Engineer: The target is a DUF7079 domain-containing protein from a plant metagenome.

Target sequence: MTPGRLKLWQALSTLFLDTEVGDDDFAYIARVIQETGYSVTDAQSILWGEVYPALVPNLLCVAGEWAGWSDEWLLAHLRVRGRKARRPWGFLAREMEKQWREVLGRLPPGYT

Starting minibinder: NKFRSIKELARIYRIKKMIASLLKKNGAKKPPSPEQKKELFRLGREAVDTGSPEAFQKFKDAVKKYVKENNQ

In silico complex, binder last:
């Protein structure tokens, strides 16, 4: 577990809040990806393998988290994965992929 | 019943997105309480299930009221 991974977990977690996710959030997440040095492939694997499984329930409960999760909470509930993860099937993953593409569009040209 | 479960999950997601959008449009500064979220969800669900313009207006008005109350 590295400080950079926790920073990326925090940034990606904003996609799962009960608030409306918009342009400022996509730009913030793209900035954190660049600052932490994760490749698109690795950041994408962390989204689908580590963040989504832990936080997708928040998108489905009536009274979900609106203000975010503490570092301590994320460390306790997310798990580092040793293998690359693929996007899960289903309508929520398809909706989340649309948001992920918005994040990717805010990365510099040629960022890999 | 998998299809019923998937349809219900999609409905919950849609209603939550509607609530989040309306809260932002009305300038919410604080999160609604769990009880307020449940009431907004009930009204939003009624609006979606009936398709009634009156139910949608009641839902929108409730969001405005809760934003006013919470922003005080």
């Amino acid at each position: 577990m590295t400080p950079g991974r926790l920073k990326l977990w925090q940034a990606l977690s904003t996609l799962f809040l009960d608030t409306e996710v918009g342009d400022d959030d996509f730009a913030y997440i793209a900035r954190v990806i660049q600052e932490t040095g994760y490749s698109v492939t690795d950041a994408q694997s962390i989204l689908w393998g580590e963040v989504y499984p832990a936080l997708v329930p928040n998108l489905l409960c009536v009274a979900g988290e609106w203000a975010g999760w503490s570092d301590e909470w994320l460390l306790a509930h997310l798990r580092v994965r040793g293998r690359k993860a693929r996007r899960p099937w289903g309508f929520l993953a398809r909706e989340m992929e649309k948001q992920w593409r918005e994040v990717l569009g805010r990365l510099p040209p040629g960022y890999t | 019943n998998k299809f019923r479960s998937i349809k219900e999950l999609a409905r919950i997601y849609r209603i939550k997105k509607m609530i989040a959008s309306l809260l932002k449009k009305n300038g919410a500064k604080k999160p609604p309480s769990p009880e307020q979220k449940k009431e907004l969800f009930r009204l939003g669900r009624e609006a979606v299930d009936t398709g009634s313009p009156e139910a949608f207006q009641k839902f929108k008005d409730a969001v405005k009221k809760y934003v006013k109350e919470n922003n005080q």

Analyst: Every structure and binding outcome here is computed, with no affinity measurement behind it.

Engineer: The first step is Ala20→Thr, in the binder's first helix, where alanine rests against target Thr19 and Glu20. Does it undermine predicted binding?

Analyst: Yes, so the starting design remains the baseline. Threonine keeps Thr19 but loses Glu20, and binder Leu9 slips off target Phe91. A branched side chain may fit poorly this close to the target loop.

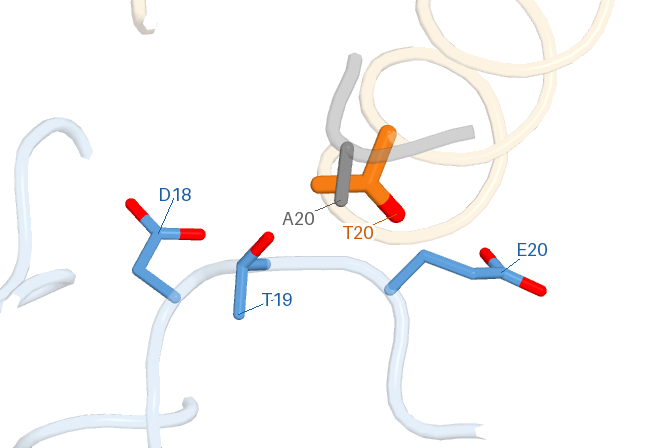
Ala20→Thr beside target Asp18, Thr19 and Glu20, with the old side chain gray, the new one orange and target residues blue. Dashes in these pictures mark polar contacts in a single prediction; the text counts only contacts that most of the models share.

Engineer: Tyr13→Asn changes a first-helix residue lying against target Leu59, Phe91, Leu92 and Glu95. Is predicted binding worse?

Analyst: Yes, far worse, and the binder cannot be placed reliably. Small, polar asparagine probably cannot cover that largely hydrophobic patch as the ring does.

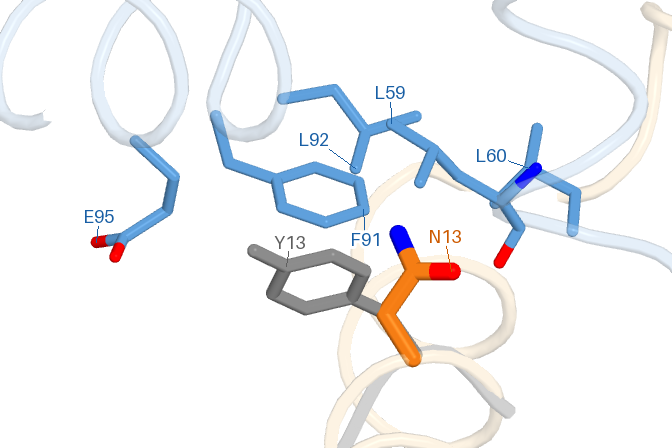
Tyr13→Asn, laid onto the baseline pose, with target Leu59, Leu60, Phe91, Leu92 and Glu95.

Engineer: In the second helix, Phe41 touches target Val62. Does Phe41→Tyr weaken or strengthen the modelled association?

Analyst: Neither, so Phe41 stays. Tyrosine holds the same contact, and binder Lys16 also reaches Val62. Either ring seems to serve.

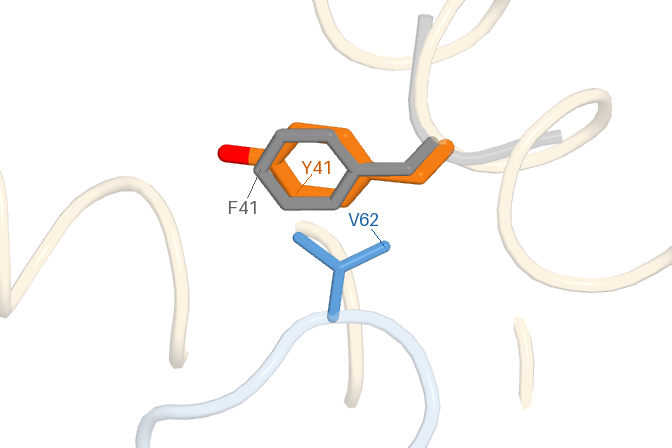
Phe41→Tyr beside target Val62.

Engineer: Binder Lys16 forms a salt bridge with target Asp18, hydrogen-bonds to the backbone of Asn58 and Cys61, and lies along Leu59 and Cys61. Does Lys16→Glu undermine the predicted binding?

Analyst: Yes, severely, leaving no dependable binding arrangement. Glutamate likely repels Asp18, and it cannot donate hydrogen bonds to backbone carbonyls.

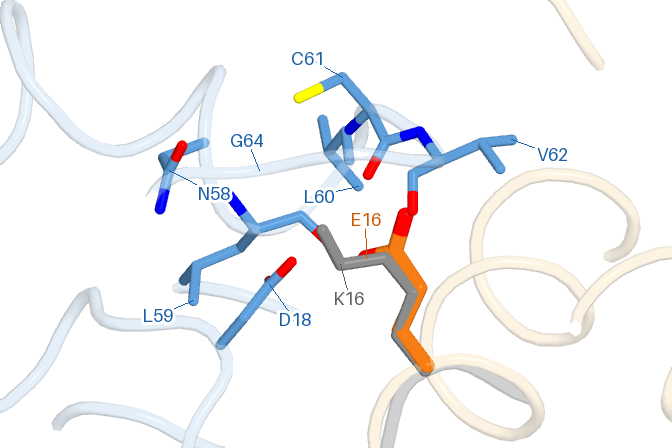
Lys16→Glu, laid onto the baseline pose, near target Asp18, Asn58, Leu59 and Cys61.

Engineer: Ala20→Val returns to the alanine against target Thr19 and Glu20. Is this variant expected to bind worse?

Analyst: Yes, and its placement is uncertain. Polar threonine and nonpolar valine both lose ground, which points to size or branching as the problem.

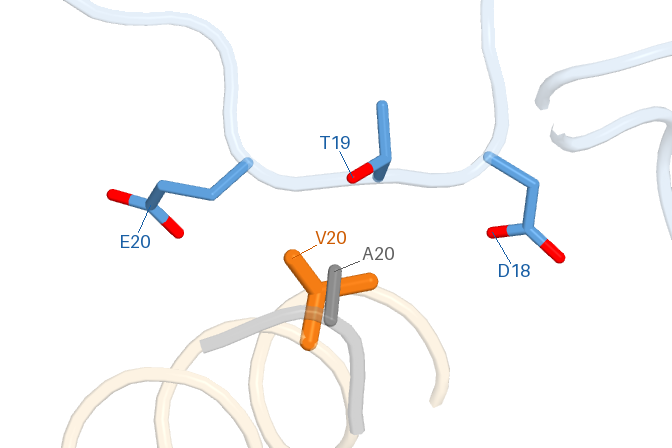
Ala20→Val near target Asp18, Thr19 and Glu20.

Engineer: Leu9→Val shortens a first-helix side chain touching target Leu60 and Phe91. Is the predicted association weaker or stronger?

Analyst: Stronger, making this the baseline. Valine contacts Leu60 and Leu92. Binder Lys16 gains target Leu60, while binder Tyr13 loses Leu59. The shorter hydrophobic group may let the helix settle better.

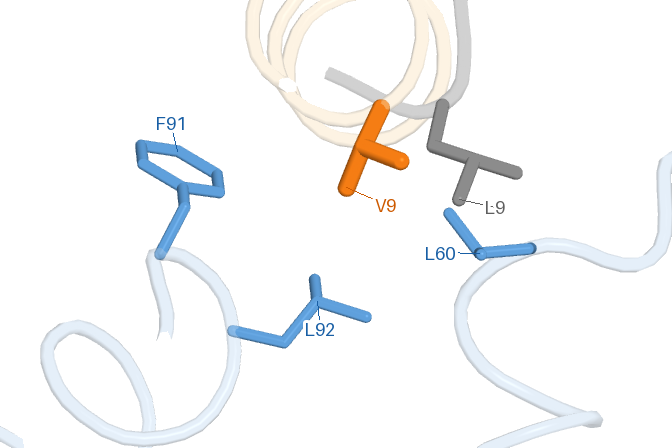
Leu9→Val with target Leu60, Phe91 and Leu92.

Engineer: Ala10→Lys comes with Lys38→Tyr. Ala10, in the first helix, touches target Phe91, and Lys38, in the second, touches Val62. Do they undermine what the baseline does well?

Analyst: No, they are predicted to build on it, and both carry forward. Lys10 keeps Phe91, while Tyr38 spans Val62 and Ala63. A ring could cover that nonpolar loop better, but neither edit can be credited alone.

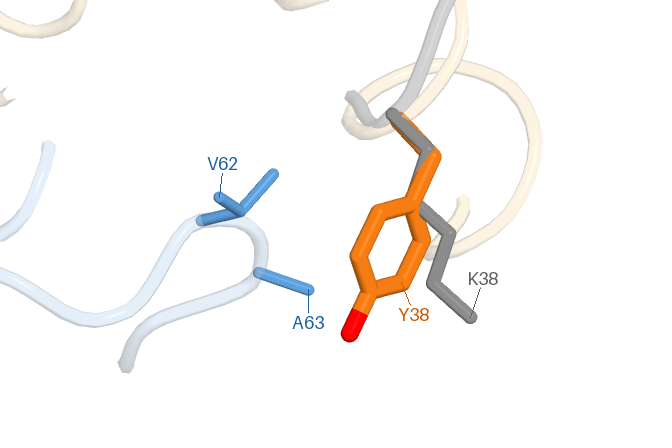
Lys38→Tyr beside target Val62 and Ala63.

Engineer: Binder Ile12 leans on target Leu60. Is Ile12→Thr worse in the predictions?

Analyst: No, it is equivalent, and Ile12 stays. Threonine still meets Leu60, so a smaller branched side chain apparently suffices.

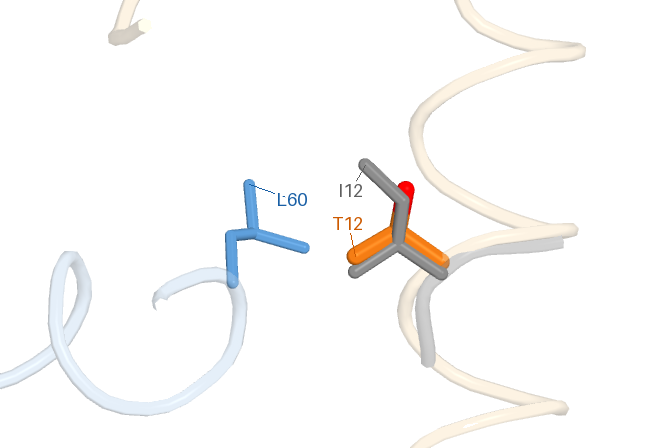
Ile12→Thr beside target Leu60.

Engineer: Next are Ser21→Gly and Tyr38→Leu together. The serine only grazes target Glu20, and the tyrosine covers Val62 and Ala63. What happens to the modelled association?

Analyst: It weakens, so both are dropped. Gly21 remains marginal, and Leu38 keeps only Val62. Reduced coverage could be responsible, as could glycine loosening the first helix.

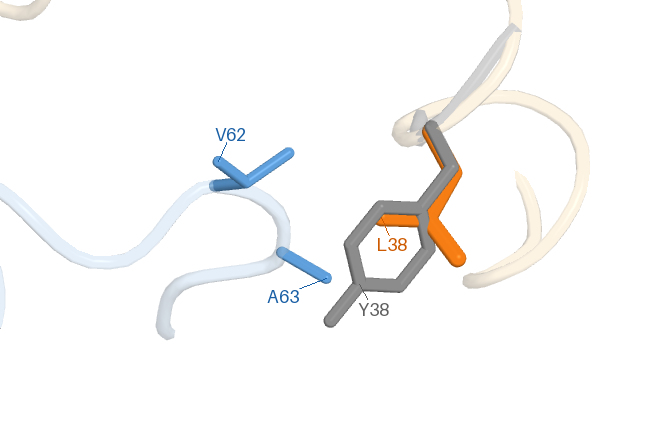
Tyr38→Leu with target Val62 and Ala63.

Engineer: Leu23→Glu alters a first-helix residue that hardly reaches target Trp66. Does it undermine predicted binding?

Analyst: No, it improves it and joins the baseline. Glutamate hydrogen-bonds to Trp66, plausibly through the indole NH, which leucine's side chain cannot do. Binder Lys37 gains contact with target Val62 but loses its bond to the Gly64 backbone, and binder Tyr38 leaves Ala63.

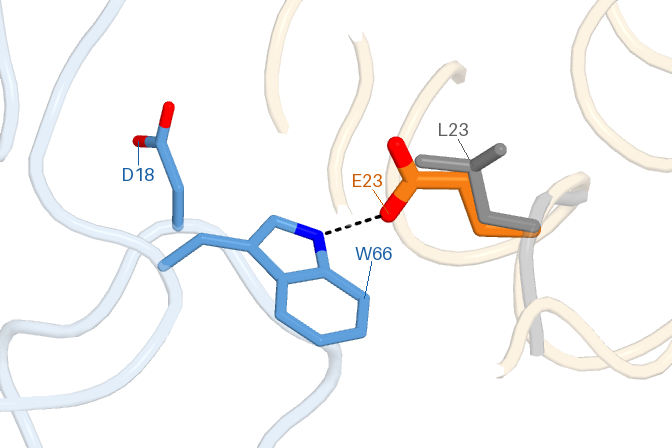
Leu23→Glu with target Asp18 and Trp66.

Engineer: Pro34, in the second helix, just brushes target Ala63. Is Pro34→Val expected to bind worse?

Analyst: No, about equally, so proline stays. Valine settles against Ala63, but binder Val9 loses target Phe91, which it touches in the current baseline. The two changes may offset each other.

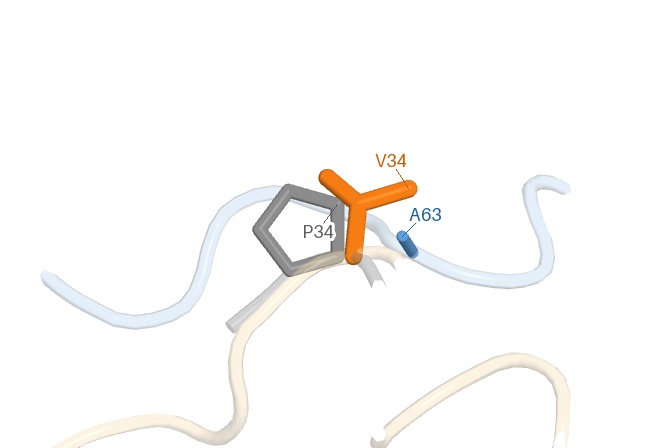
Pro34→Val beside target Ala63.

Engineer: Lys30→Tyr is paired with Tyr38→Ile. Lys30, in the binder's loop, skims target Trp66, and Tyr38 rests on Val62. Is the computed association weaker or stronger?

Analyst: Much weaker. Tyr30 still only skims Trp66 and Ile38 scarcely reaches Val62, though binder Ala28 now meets Trp66. Both variants that replace Tyr38 suffer, suggesting its ring matters, but each includes another edit.

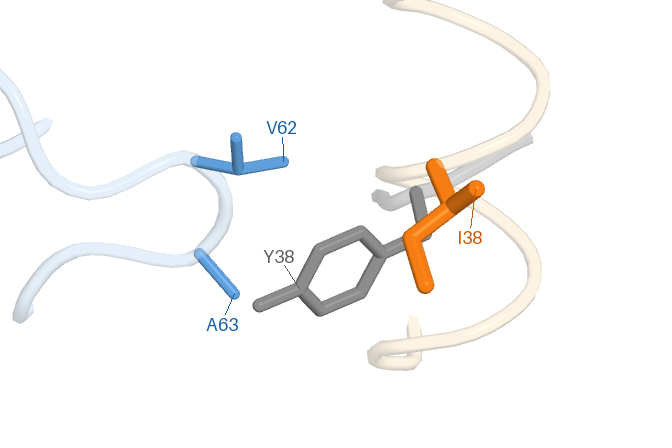
Tyr38→Ile with target Val62 and Ala63.

Engineer: Binder Lys37 makes a salt bridge with target Asp18, bonds to the Val62 backbone, and lies against Val62 and Ala63. Does Lys37→Tyr undermine the predicted binding?

Analyst: Yes, badly. Tyrosine retains the packing but neither polar interaction, so the charged amine is probably what counts. Binder Lys16 also loses its bond to target Asn58 while gaining Leu60, and binder Val9 loses Phe91.

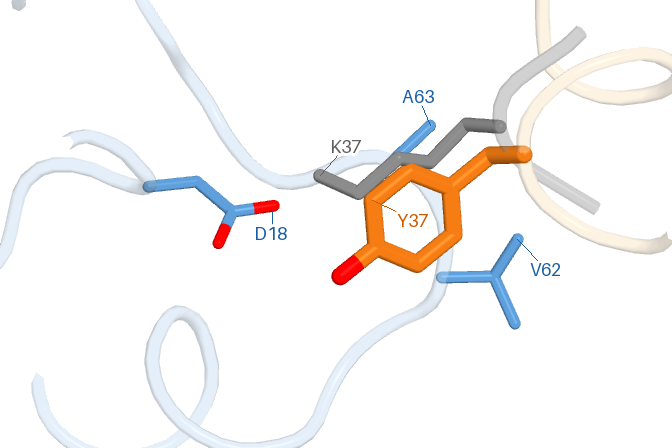
Lys37→Tyr with target Asp18, Val62 and Ala63.

Engineer: Now Ser21→Lys with Pro32→Phe. Ser21 is at the fringe of target Glu20, and Pro32, in the binder's loop, at the fringe of Trp66. Is predicted binding worse?

Analyst: Yes. Lys21 hardly engages Glu20, and Phe32 finds no lasting contact. Other contacts reshuffle, with binder Lys16 again losing its bond to target Asn58. Removing proline may disturb the loop, though the edits cannot be separated.

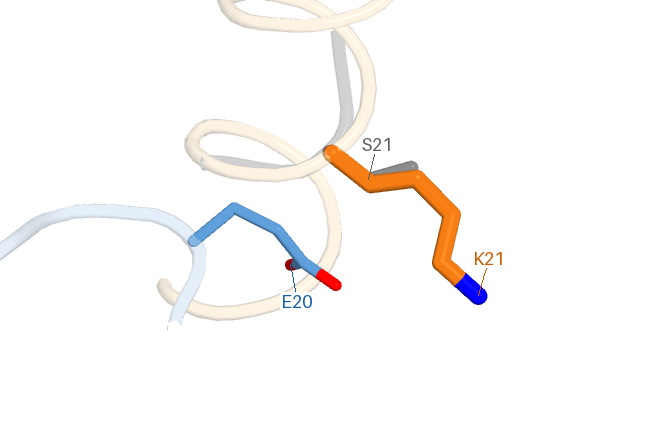
Ser21→Lys near target Glu20.

Engineer: Ser21→Arg changes that serine near target Glu20 by itself. Does the modelled association weaken or strengthen?

Analyst: Neither, and Ser21 stays. Arginine does form a salt bridge with Glu20, but an ion pair at the edge may gain little over being solvated.

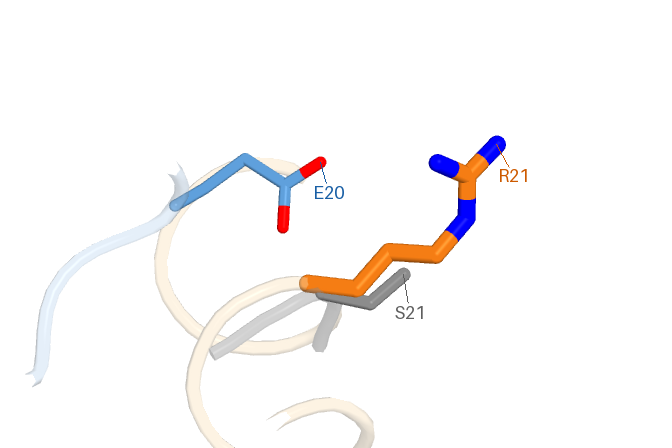
Ser21→Arg with target Glu20.

Engineer: Lys7→Glu reverses a first-helix charge that has no persistent target contact. Does it undermine the baseline?

Analyst: No, it is predicted to keep pace, and is not adopted. Glutamate also stays clear of the target, which probably explains the indifference.

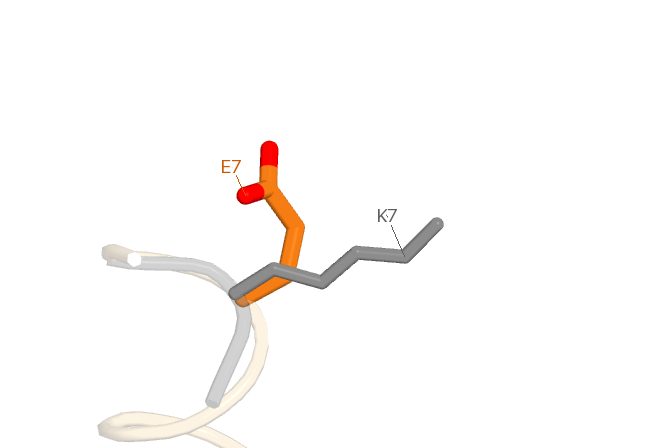
Lys7→Glu, with no target residue close enough to draw.

Engineer: In the binder's loop, Pro31 sits against target Trp66. Is Pro31→Lys expected to bind worse?

Analyst: Yes, far worse. Lysine still touches Trp66, as binder Pro32 now does, while binder Lys16 gains target Leu60 and loses its Asn58 bond. Proline's rigid ring probably both shapes the loop and fits the indole better than a flexible chain.

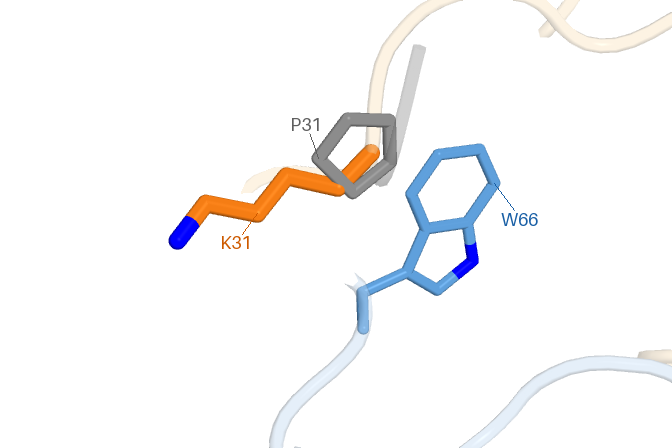
Pro31→Lys beside target Trp66.

Engineer: Lys29→Met changes a loop residue in only glancing contact with target Trp66. Is the predicted association weaker or stronger?

Analyst: Weaker. Methionine is just as peripheral, and binder Val9 loses target Phe91. The local contacts do not explain the result.

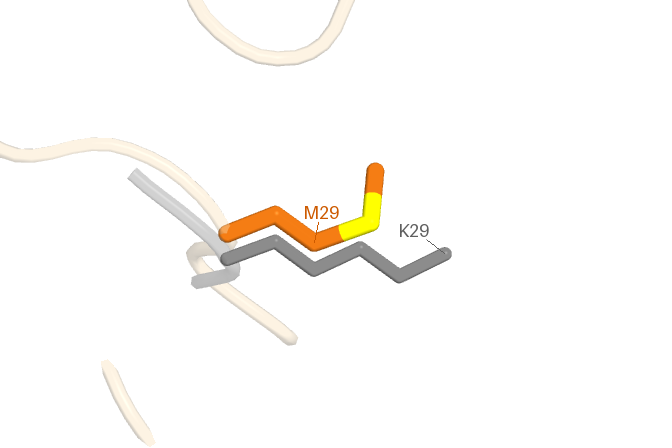
Lys29→Met, with no target residue close enough to draw.

Engineer: Which design is best overall?

Analyst: The one carrying Leu9→Val, Ala10→Lys, Leu23→Glu and Lys38→Tyr. It is predicted to bind far better than the start, with a confidently modelled interface.

Final sequence: NKFRSIKEVKRIYRIKKMIASLEKKNGAKKPPSPEQKYELFRLGREAVDTGSPEAFQKFKDAVKKYVKENNQ

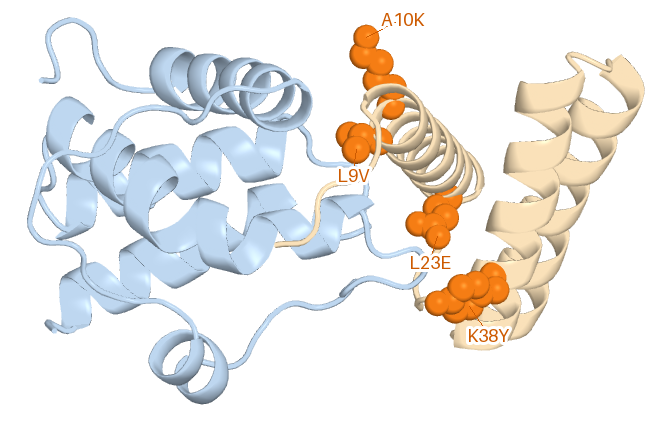
The final complex, with the target pale blue, the binder pale orange and side chains that differ from the start as orange spheres.

Engineer: What does this target want from a binder?

Analyst: The predictions favor lysines at binder positions 16 and 37, each pairing with target Asp18 and bonding to nearby loop backbone. On the target's hydrophobic patch of Leu60, Phe91 and Leu92, they favor the large ring of Tyr13 and compact Val9, supported by Lys10 and by isoleucine or threonine at 12.

Target Val62 suits aromatic cover from phenylalanine or tyrosine at binder position 41 and, less certainly, Tyr38. Target Trp66 suits the rigid ring of binder Pro31 and a hydrogen-bond acceptor, Glu23. Binder position 20 is best kept small, as alanine.

They argue against giving up either key positive charge, putting a small polar residue at 13, branching at 20, or replacing Pro31 or Lys29 with the residues tried. Extra contacts at the rim, as at 21 and 34, bring no predicted gain by themselves.